# Fitting a minibinder to a bacterial EthD domain-containing protein

The surface covered on this bacterial EthD domain-containing protein is a patch of helices and loops, with alanine, valine, leucine and proline side chains, exposed backbone and a couple of aspartates. The binder is a helical, 64-residue miniprotein. All structures and binding outcomes here are computer predictions, not measurements.

Target sequence: MIKSIALLRRRADLSREAFVDYYERHHAPLILSLMPGIVDYRRNFAVFDGAFVNEGAAPFDFDVVTELWFADRAAYDAAIAVATAPDVAARIAADEENFLDRTGTRMFVVEERRSATAPAMPASCHP

Starting binder: MPSERERERLADNAEFLVDELRNKPDWEDAAIQVVVDYFRSVGVPDLADRLAKALAEARRRRAQ

Folding the sequences together gives this model.
């Protein structure tokens, strides 16, 4: 599994509701139509009410943590090959202008580490 | 093996790229080949063949 993270900032003139609506109804379907190899696409919209913020911490500078999951390197390379083609990149960028402050966009691949804290899955989960 | 819904999305991705190659035959060949190889690797060789054929046609048009 390869996972990428995007930290995305809502356009300042949009309410949270309008931002979520555009992402879910327009942008996410567009991304899925353009990029092959995505096996899971998660948009984690931040809920800042009641959030913990340590004294002296920088302000939040994103509104959503987006995850794109790929089965392997071949899937990831196929998705990136398409997404970085000039015409496709331009279409994605143009759609992002409808709901993102693109000056806040940061995207990166992660190396996930997991702790063994859950019980083992039952044997009935085998194929 | 991809689910029926996954196969449908891969077919949509292939159709998009075939149309792009028809309209803009000077796409980066290596980028398209990465997608062809990916389609074969995930068990949709019919989509890989369609895209490979479109790539070959686009390359021929550039040579004219």
């Amino acid at each position: 599994m390869i996972k990428s993270i995007a930290l995305l900032r809502r356009r300042a003139d949009l309410s949270r509701e309008a931002f979520v609506d555009y992402y879910e109804r327009h942008h996410a379907p567009l991304i899925l139509s353009l990029m092959p190899g995505i096996v899971d696409y998660r948009r984690n919209f931040a809920v800042f009410d009641g959030a913990f913020v340590n004294e002296g911490a920088a302000p939040f500078d994103f509104d959503v943590v987006t995850e794109l999951w790929f089965a392997d390197r071949a899937a990831y390379d196929a998705a990136i090959a398409v997404a970085t083609a000039p015409d496709v990149a331009a279409r994605i960028a143009a759609d992002e202008e409808n709901f993102l402050d693109r000056t806040g966009t940061r995207m990166f691949v992660v190396e996930e580490r997991r702790s063994a804290t859950a019980p083992a899955m039952p044997a009935s989960c085998h194929p | 093996m991809p689910s029926e819904r996954e196969r449908e999305r891969l077919a949509d991705n292939a159709e998009f790229l075939v149309d792009e190659l028809r309209n803009k035959p000077d796409w980066e060949d290596a980028a398209i080949q990465v997608v062809v190889d990916y389609f074969r690797s995930v068990g949709v060789p019919d989509l890989a063949d369609r895209l490979a054929k479109a790539l070959a046609e686009a390359r021929r048009r550039r040579a004219q």

Each mutant is made from, and compared with, the best binder so far, called the incumbent. Residues belong to the binder unless marked as the target's.

## 1. Arg9 to Gln, Phe16 to Asp, Ala31 to Pro

Against the target, this mutant is predicted to perform far worse than the starting design. In helix 1, Arg9 hydrogen-bonds to the backbone of target Ile38, and Phe16 rests on target Leu34 and Val88. Ala31, in helix 2, grazes target Ala81. The mutant cannot be placed reliably. A charge against hydrophobic residues and a proline in a helix are both suspects, though neither is isolated.

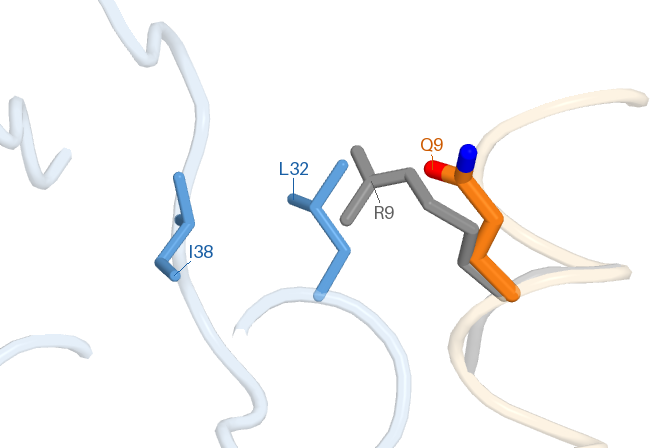
Arg9 (old, gray) to Gln (new, orange), overlaid on the earlier pose beside target Leu32 and Ile38 (blue). Throughout, dashed lines are the polar contacts of just the one model drawn; the description keeps to bonds found in a majority of the models.

## 2. Asn13 to Trp

With this substitution, the binder's hold is expected to loosen sharply. Asn13, in helix 1, hydrogen-bonds to the backbone of target Leu32 and Ser33 and lies against target Pro36. Tryptophan gives no dependable pose, perhaps because its ring is too bulky here.

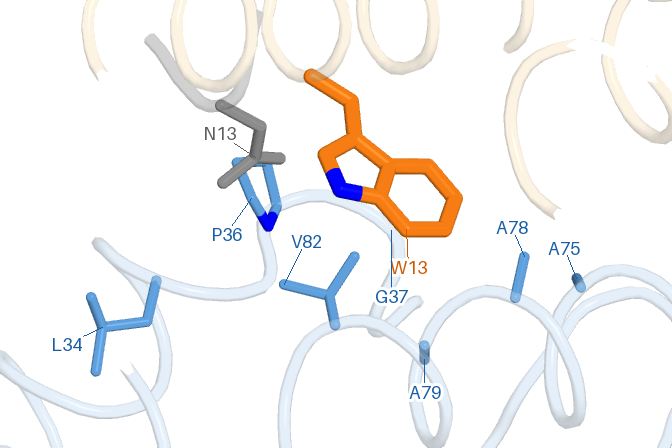
Asn13 to Trp, with target residues including Leu34, Pro36, Ala78 and Val82.

## 3. Arg9 to Leu, Lys24 to Asp, Asp49 to Glu, Ala63 to Arg

It would seem that these substitutions leave predicted affinity lower. The new pose is uncertain, but leucine's side chain cannot replace Arg9's hydrogen bond. Lys24, in the loop after helix 1, forms a salt bridge with target Asp87, which aspartate would probably repel. Positions 49 and 63, in helix 3, have no lasting target contact to lose.

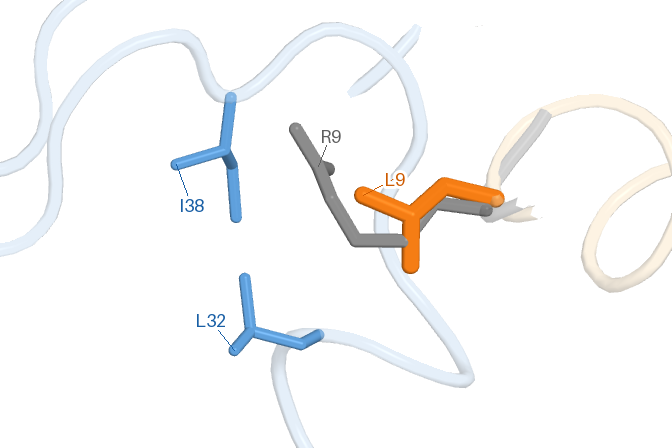
Arg9 to Leu, near target Leu32 and Ile38.

## 4. Glu20 to Leu

The Leu20 mutant is computed to perform far worse than the incumbent. Glu20, in helix 1, sits near the like charge of target Asp87, so a neutral replacement looks attractive. Yet no convincing pose emerges, and the starting contacts do not explain why.

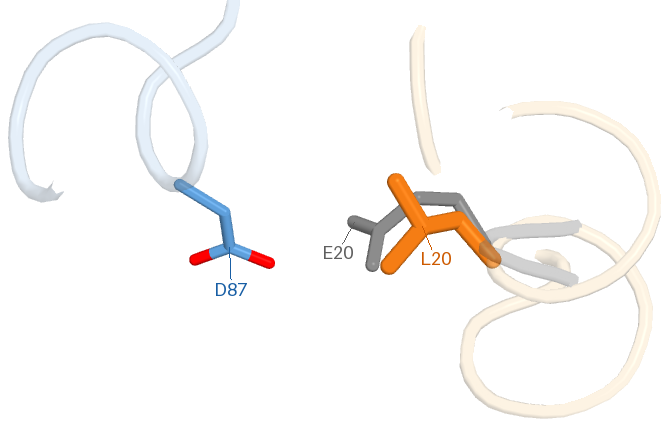
Glu20 to Leu, overlaid on the earlier pose beside target Asp87.

## 5. Trp27 to Asp, Val34 to Leu, Val35 to His

With these substitutions present, the modelled hold loosens greatly. Loop residue Trp27 covers target Ala85 and Val88. In helix 2, Val34 meets target Asp77 and Ala78, and Val35 shares that alanine. The mutant has no settled placement, possibly through lost aromatic packing, crowding along helix 2, or both.

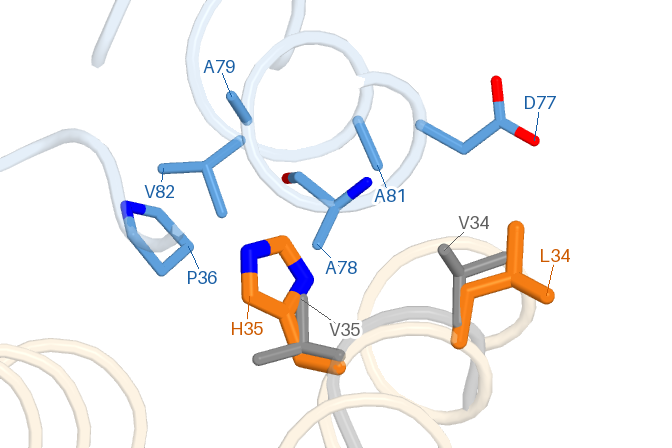
Val34 to Leu and Val35 to His, overlaid on the earlier pose near target Asp77, Ala78, Ala81 and Val82.

## 6. Asn13 to Gln

This substitution appears to leave predicted affinity much lower. Glutamine keeps the amide but yields no reliable pose. Its extra methylene may carry that amide out of register with the backbone of target Leu32 and Ser33.

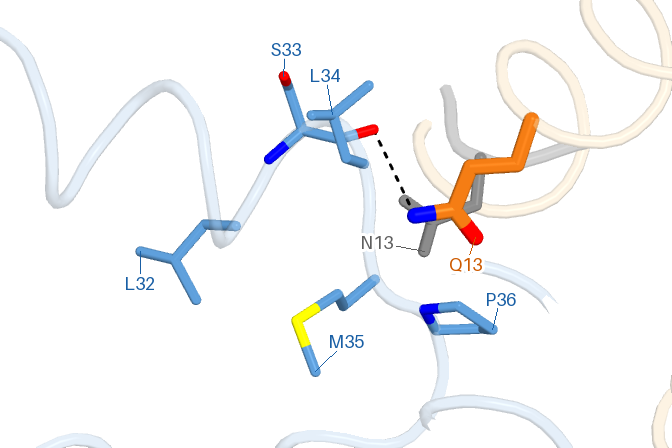
Asn13 to Gln, beside the target stretch from Leu32 to Pro36.

## 7. Asn13 to Asp

Against the target, the Asp13 mutant is predicted to do far worse than the incumbent, which is still the starting design. Its placement is also unresolved. Aspartate matches asparagine in size, but its charged side chain cannot donate hydrogen bonds and probably sits poorly beside the target's backbone carbonyls.

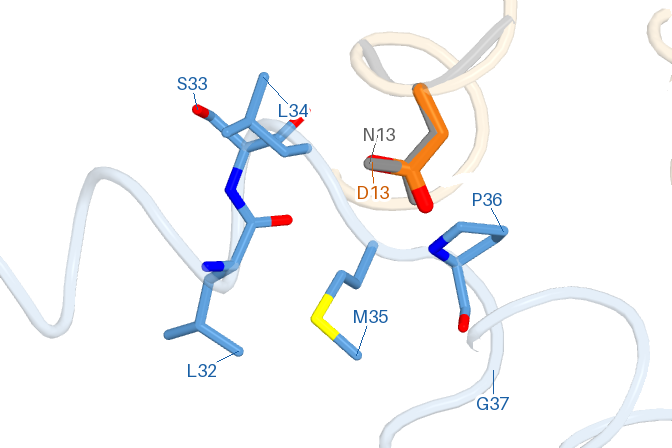
Asn13 to Asp, overlaid on the earlier pose beside target Leu32 through Gly37.

## 8. Arg9 to Gly, Phe16 to Leu, Ala31 to Gly

Provided all three substitutions are present, the hold is expected to tighten, and this mutant becomes the incumbent. Gly9 gives up the bond to target Ile38, Leu16 only brushes target Leu34, and Gly31 grazes target Ala81 as alanine does.

The binder also shifts. Asn13 trades its backbone bonds to target Leu32 and Ser33 for one to target Leu34, Glu20 settles against target Ala85 and Pro86, and Lys24 stops packing against target Asp87. The new seating may explain the gain, but no single substitution can be credited.

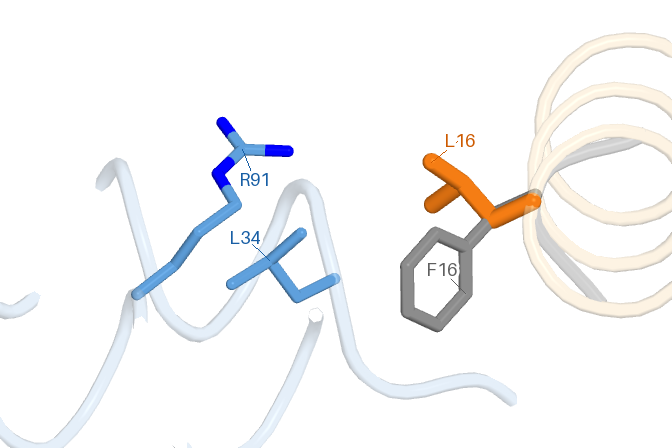
Phe16 to Leu near target Leu34 and Arg91, with the old binder overlaid on the new pose.

## 9. Asn13 to Pro, Leu17 to Met, Glu20 to Leu, Trp27 to Phe

It would seem that this set lowers computed affinity. The pose moves again. Pro13 lies against target Leu34, Met35 and Pro36 without asparagine's hydrogen bond, Met17 keeps helix 1's contact with target Val82, and Phe27 retains target Ala85 while trading Pro86 for Asp87.

Glu20 nestles against target Ala85 through Asp87 and bonds to the backbone there, whereas Leu20 only skims target Asp87 and Val88. The lost hydrogen bonds may contribute, as may Asp26 drifting near the like charge of target Asp87.

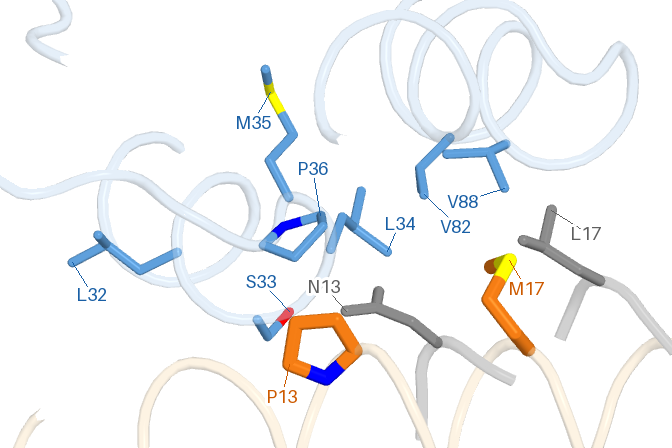
Asn13 to Pro and Leu17 to Met, with target Leu32 through Pro36, Val82 and Val88.

## 10. Gly9 to Gln

The Gln9 mutant is predicted to outperform the incumbent and is carried forward. Where glycine makes no lasting contact, glutamine hydrogen-bonds to the backbone of target Leu32 and Ser33, which likely explains the gain. Glu20 also picks up a backbone bond to target Val88. Gln9 is present in mutant 1 too, so its value seems to depend on the accompanying residues and the pose.

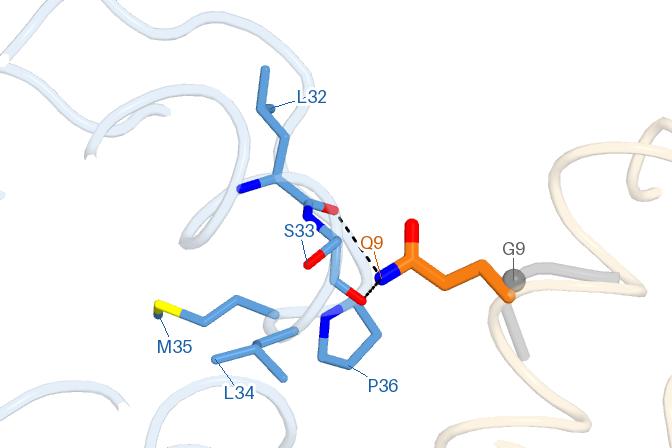
Gly9 to Gln, beside target Leu32 through Pro36.

## 11. Leu17 to Ile, Lys24 to Gln, Val34 to Tyr, Val35 to Ala

With this combination, the predicted hold loosens drastically. In the incumbent, Leu17 brushes target Val82 and Ala85, Lys24 pairs with target Asp87, Val34 meets target Asp77 and Ala78, and Val35 rests on target Val82. No trustworthy pose remains. The missing charge, tyrosine's bulk or a gap left by alanine could each be responsible.

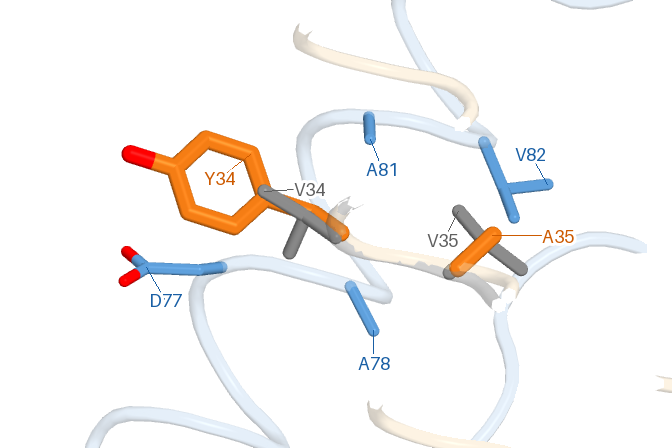
Val34 to Tyr and Val35 to Ala, overlaid on the earlier pose near target Asp77, Ala78, Ala81 and Val82.

## 12. Asn13 to Val, Lys24 to Arg, Val34 to Ile

These substitutions seem to leave predicted affinity about where it is, so the incumbent stays. Val13 exchanges asparagine's contacts with target Leu34 and Pro36 for packing against target Val82, which plausibly suits a compact hydrophobic residue. Arg24 preserves lysine's contact with target Pro86 and salt bridge to target Asp87, and Ile34 still meets target Asp77 and Ala78.

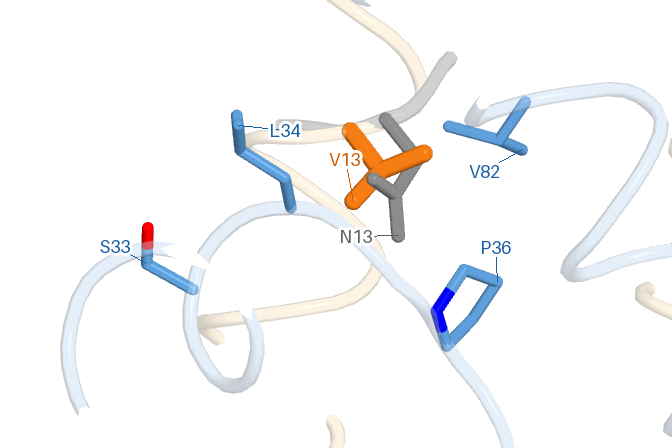
Asn13 to Val, with target Ser33, Leu34, Pro36 and Val82.

## 13. Lys24 to Asn

Against the target, the Asn24 mutant is modelled as far worse than the incumbent. The salt bridge to target Asp87 disappears, and asparagine scarcely reaches target Pro86. The binder shifts, and Glu20 loses its packing with target Ala85. This lone substitution suggests that position 24 needs positive charge, reach, or both.

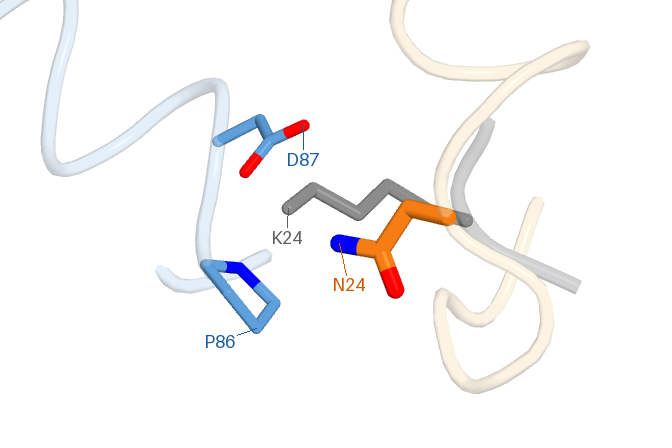
Lys24 to Asn near target Pro86 and Asp87, with the old binder overlaid on the new pose.

## 14. Asn13 to Val, Lys24 to Arg, Asp29 to Glu, Val34 to Ile

Provided all four are present, the hold is predicted to tighten, and all are kept. As in mutant 12, Val13 moves onto target Val82, while Arg24 and Ile34 preserve their predecessors' contacts. Asp26 now meets target Pro86, and Trp27 stops packing against target Ala85 and Pro86.

The only difference from mutant 12 is Glu29, in helix 2. Neither it nor Asp29 touches the target consistently, so direct contacts do not explain the improvement.

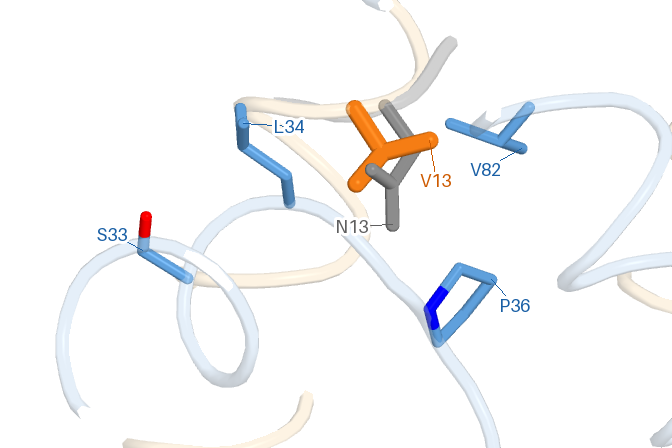
Asn13 to Val in this combination, with target Ser33, Leu34, Pro36 and Val82.

## 15. Leu16 to Met, Glu28 to Asp, Gly31 to Ala

It would seem that this trio leaves computed affinity higher, making it the incumbent. Leu16 by now rests on target Val88, whereas the longer, flexible methionine spans target Leu34 and Val88. Ala31 sits against target Ala81, which glycine only grazes. Loop position 28 has no steady contact either way. Fuller hydrophobic packing is a reasonable explanation, though the credit cannot be divided.

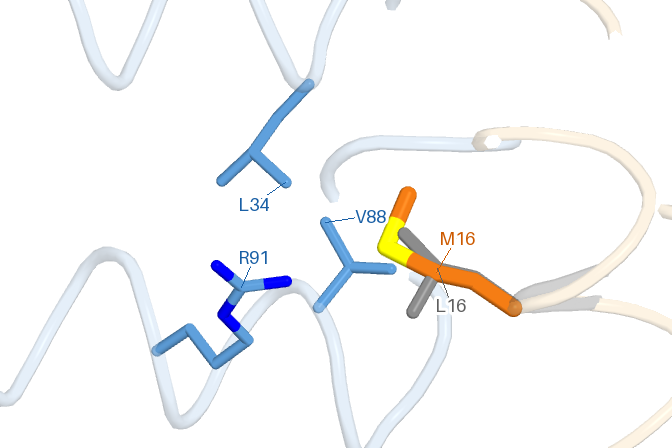
Leu16 to Met, with target Leu34, Val88 and Arg91.

## 16. Leu10 to Ala, Glu20 to Lys, Asp26 to Glu, Ala31 to Gly

This mutant is predicted to perform far worse than the incumbent. Leu10 in helix 1 and Asp26 in the loop only brush target Pro36 and Pro86, respectively, while Ala31 rests on target Ala81. Glu20 has more to lose, with backbone hydrogen bonds to target Asp87 and Val88. Lysine's side chain cannot accept such bonds, which may outweigh its favorable charge, but with four changes and no reliable pose this remains an inference.

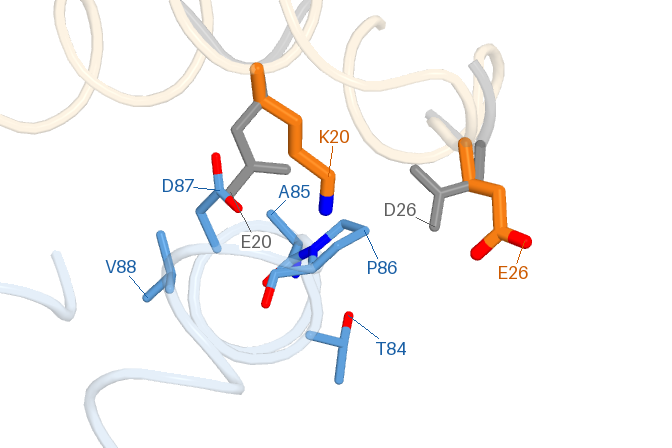
Glu20 to Lys and Asp26 to Glu, overlaid on the earlier pose beside target Thr84 through Val88.

## The resulting binder and what the target wants

The best design is mutant 15, predicted to bind far better than the start. It carries Gln9, Val13, Met16, Arg24, Asp28, Glu29 and Ile34, with the original Ala31 restored.

Final binder: MPSEREREQLADVAEMLVDELRNRPDWDEAAIQIVVDYFRSVGVPDLADRLAKALAEARRRRAQ

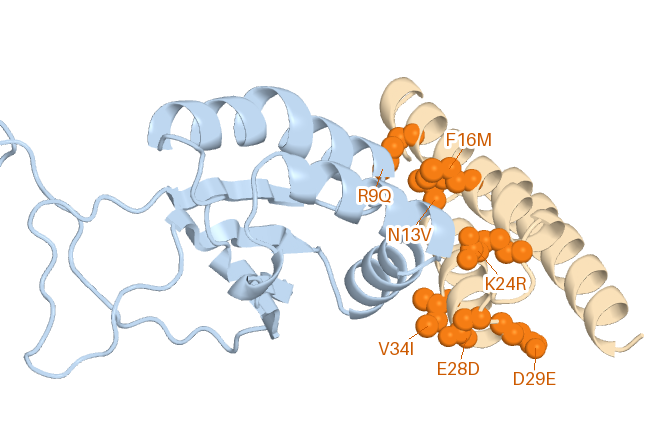
The final complex, with the target pale blue, the binder pale orange and side chains that differ from the start as orange spheres.

The predictions favor polar anchors around a snug hydrophobic middle. Gln9 offers an amide to the target backbone, at Leu32 and Met35 in the final model. Glu20 bonds to the backbone of target Asp87 and Val88 despite the nearby like charge, and a long, positive side chain at 24 pairs with target Asp87.

Between these anchors, the models favor modest nonpolar side chains, although the evidence comes from combined substitutions: Val13 and Val35 on target Val82, Met16 on target Leu34 and Val88, Ala31 on target Ala81, and Ile34 on target Asp77 and Ala78. Tyr38, which is never varied, covers target Ala75 and Ala78.

The predictions argue against replacing Glu20, removing the positive charge at 24, or putting Trp, Gln or Asp at 13, at least in the starting pose. More tentatively, they disfavor prolines in the interface helices, aspartate at 16 or 27, and bulky rings at 34 or 35.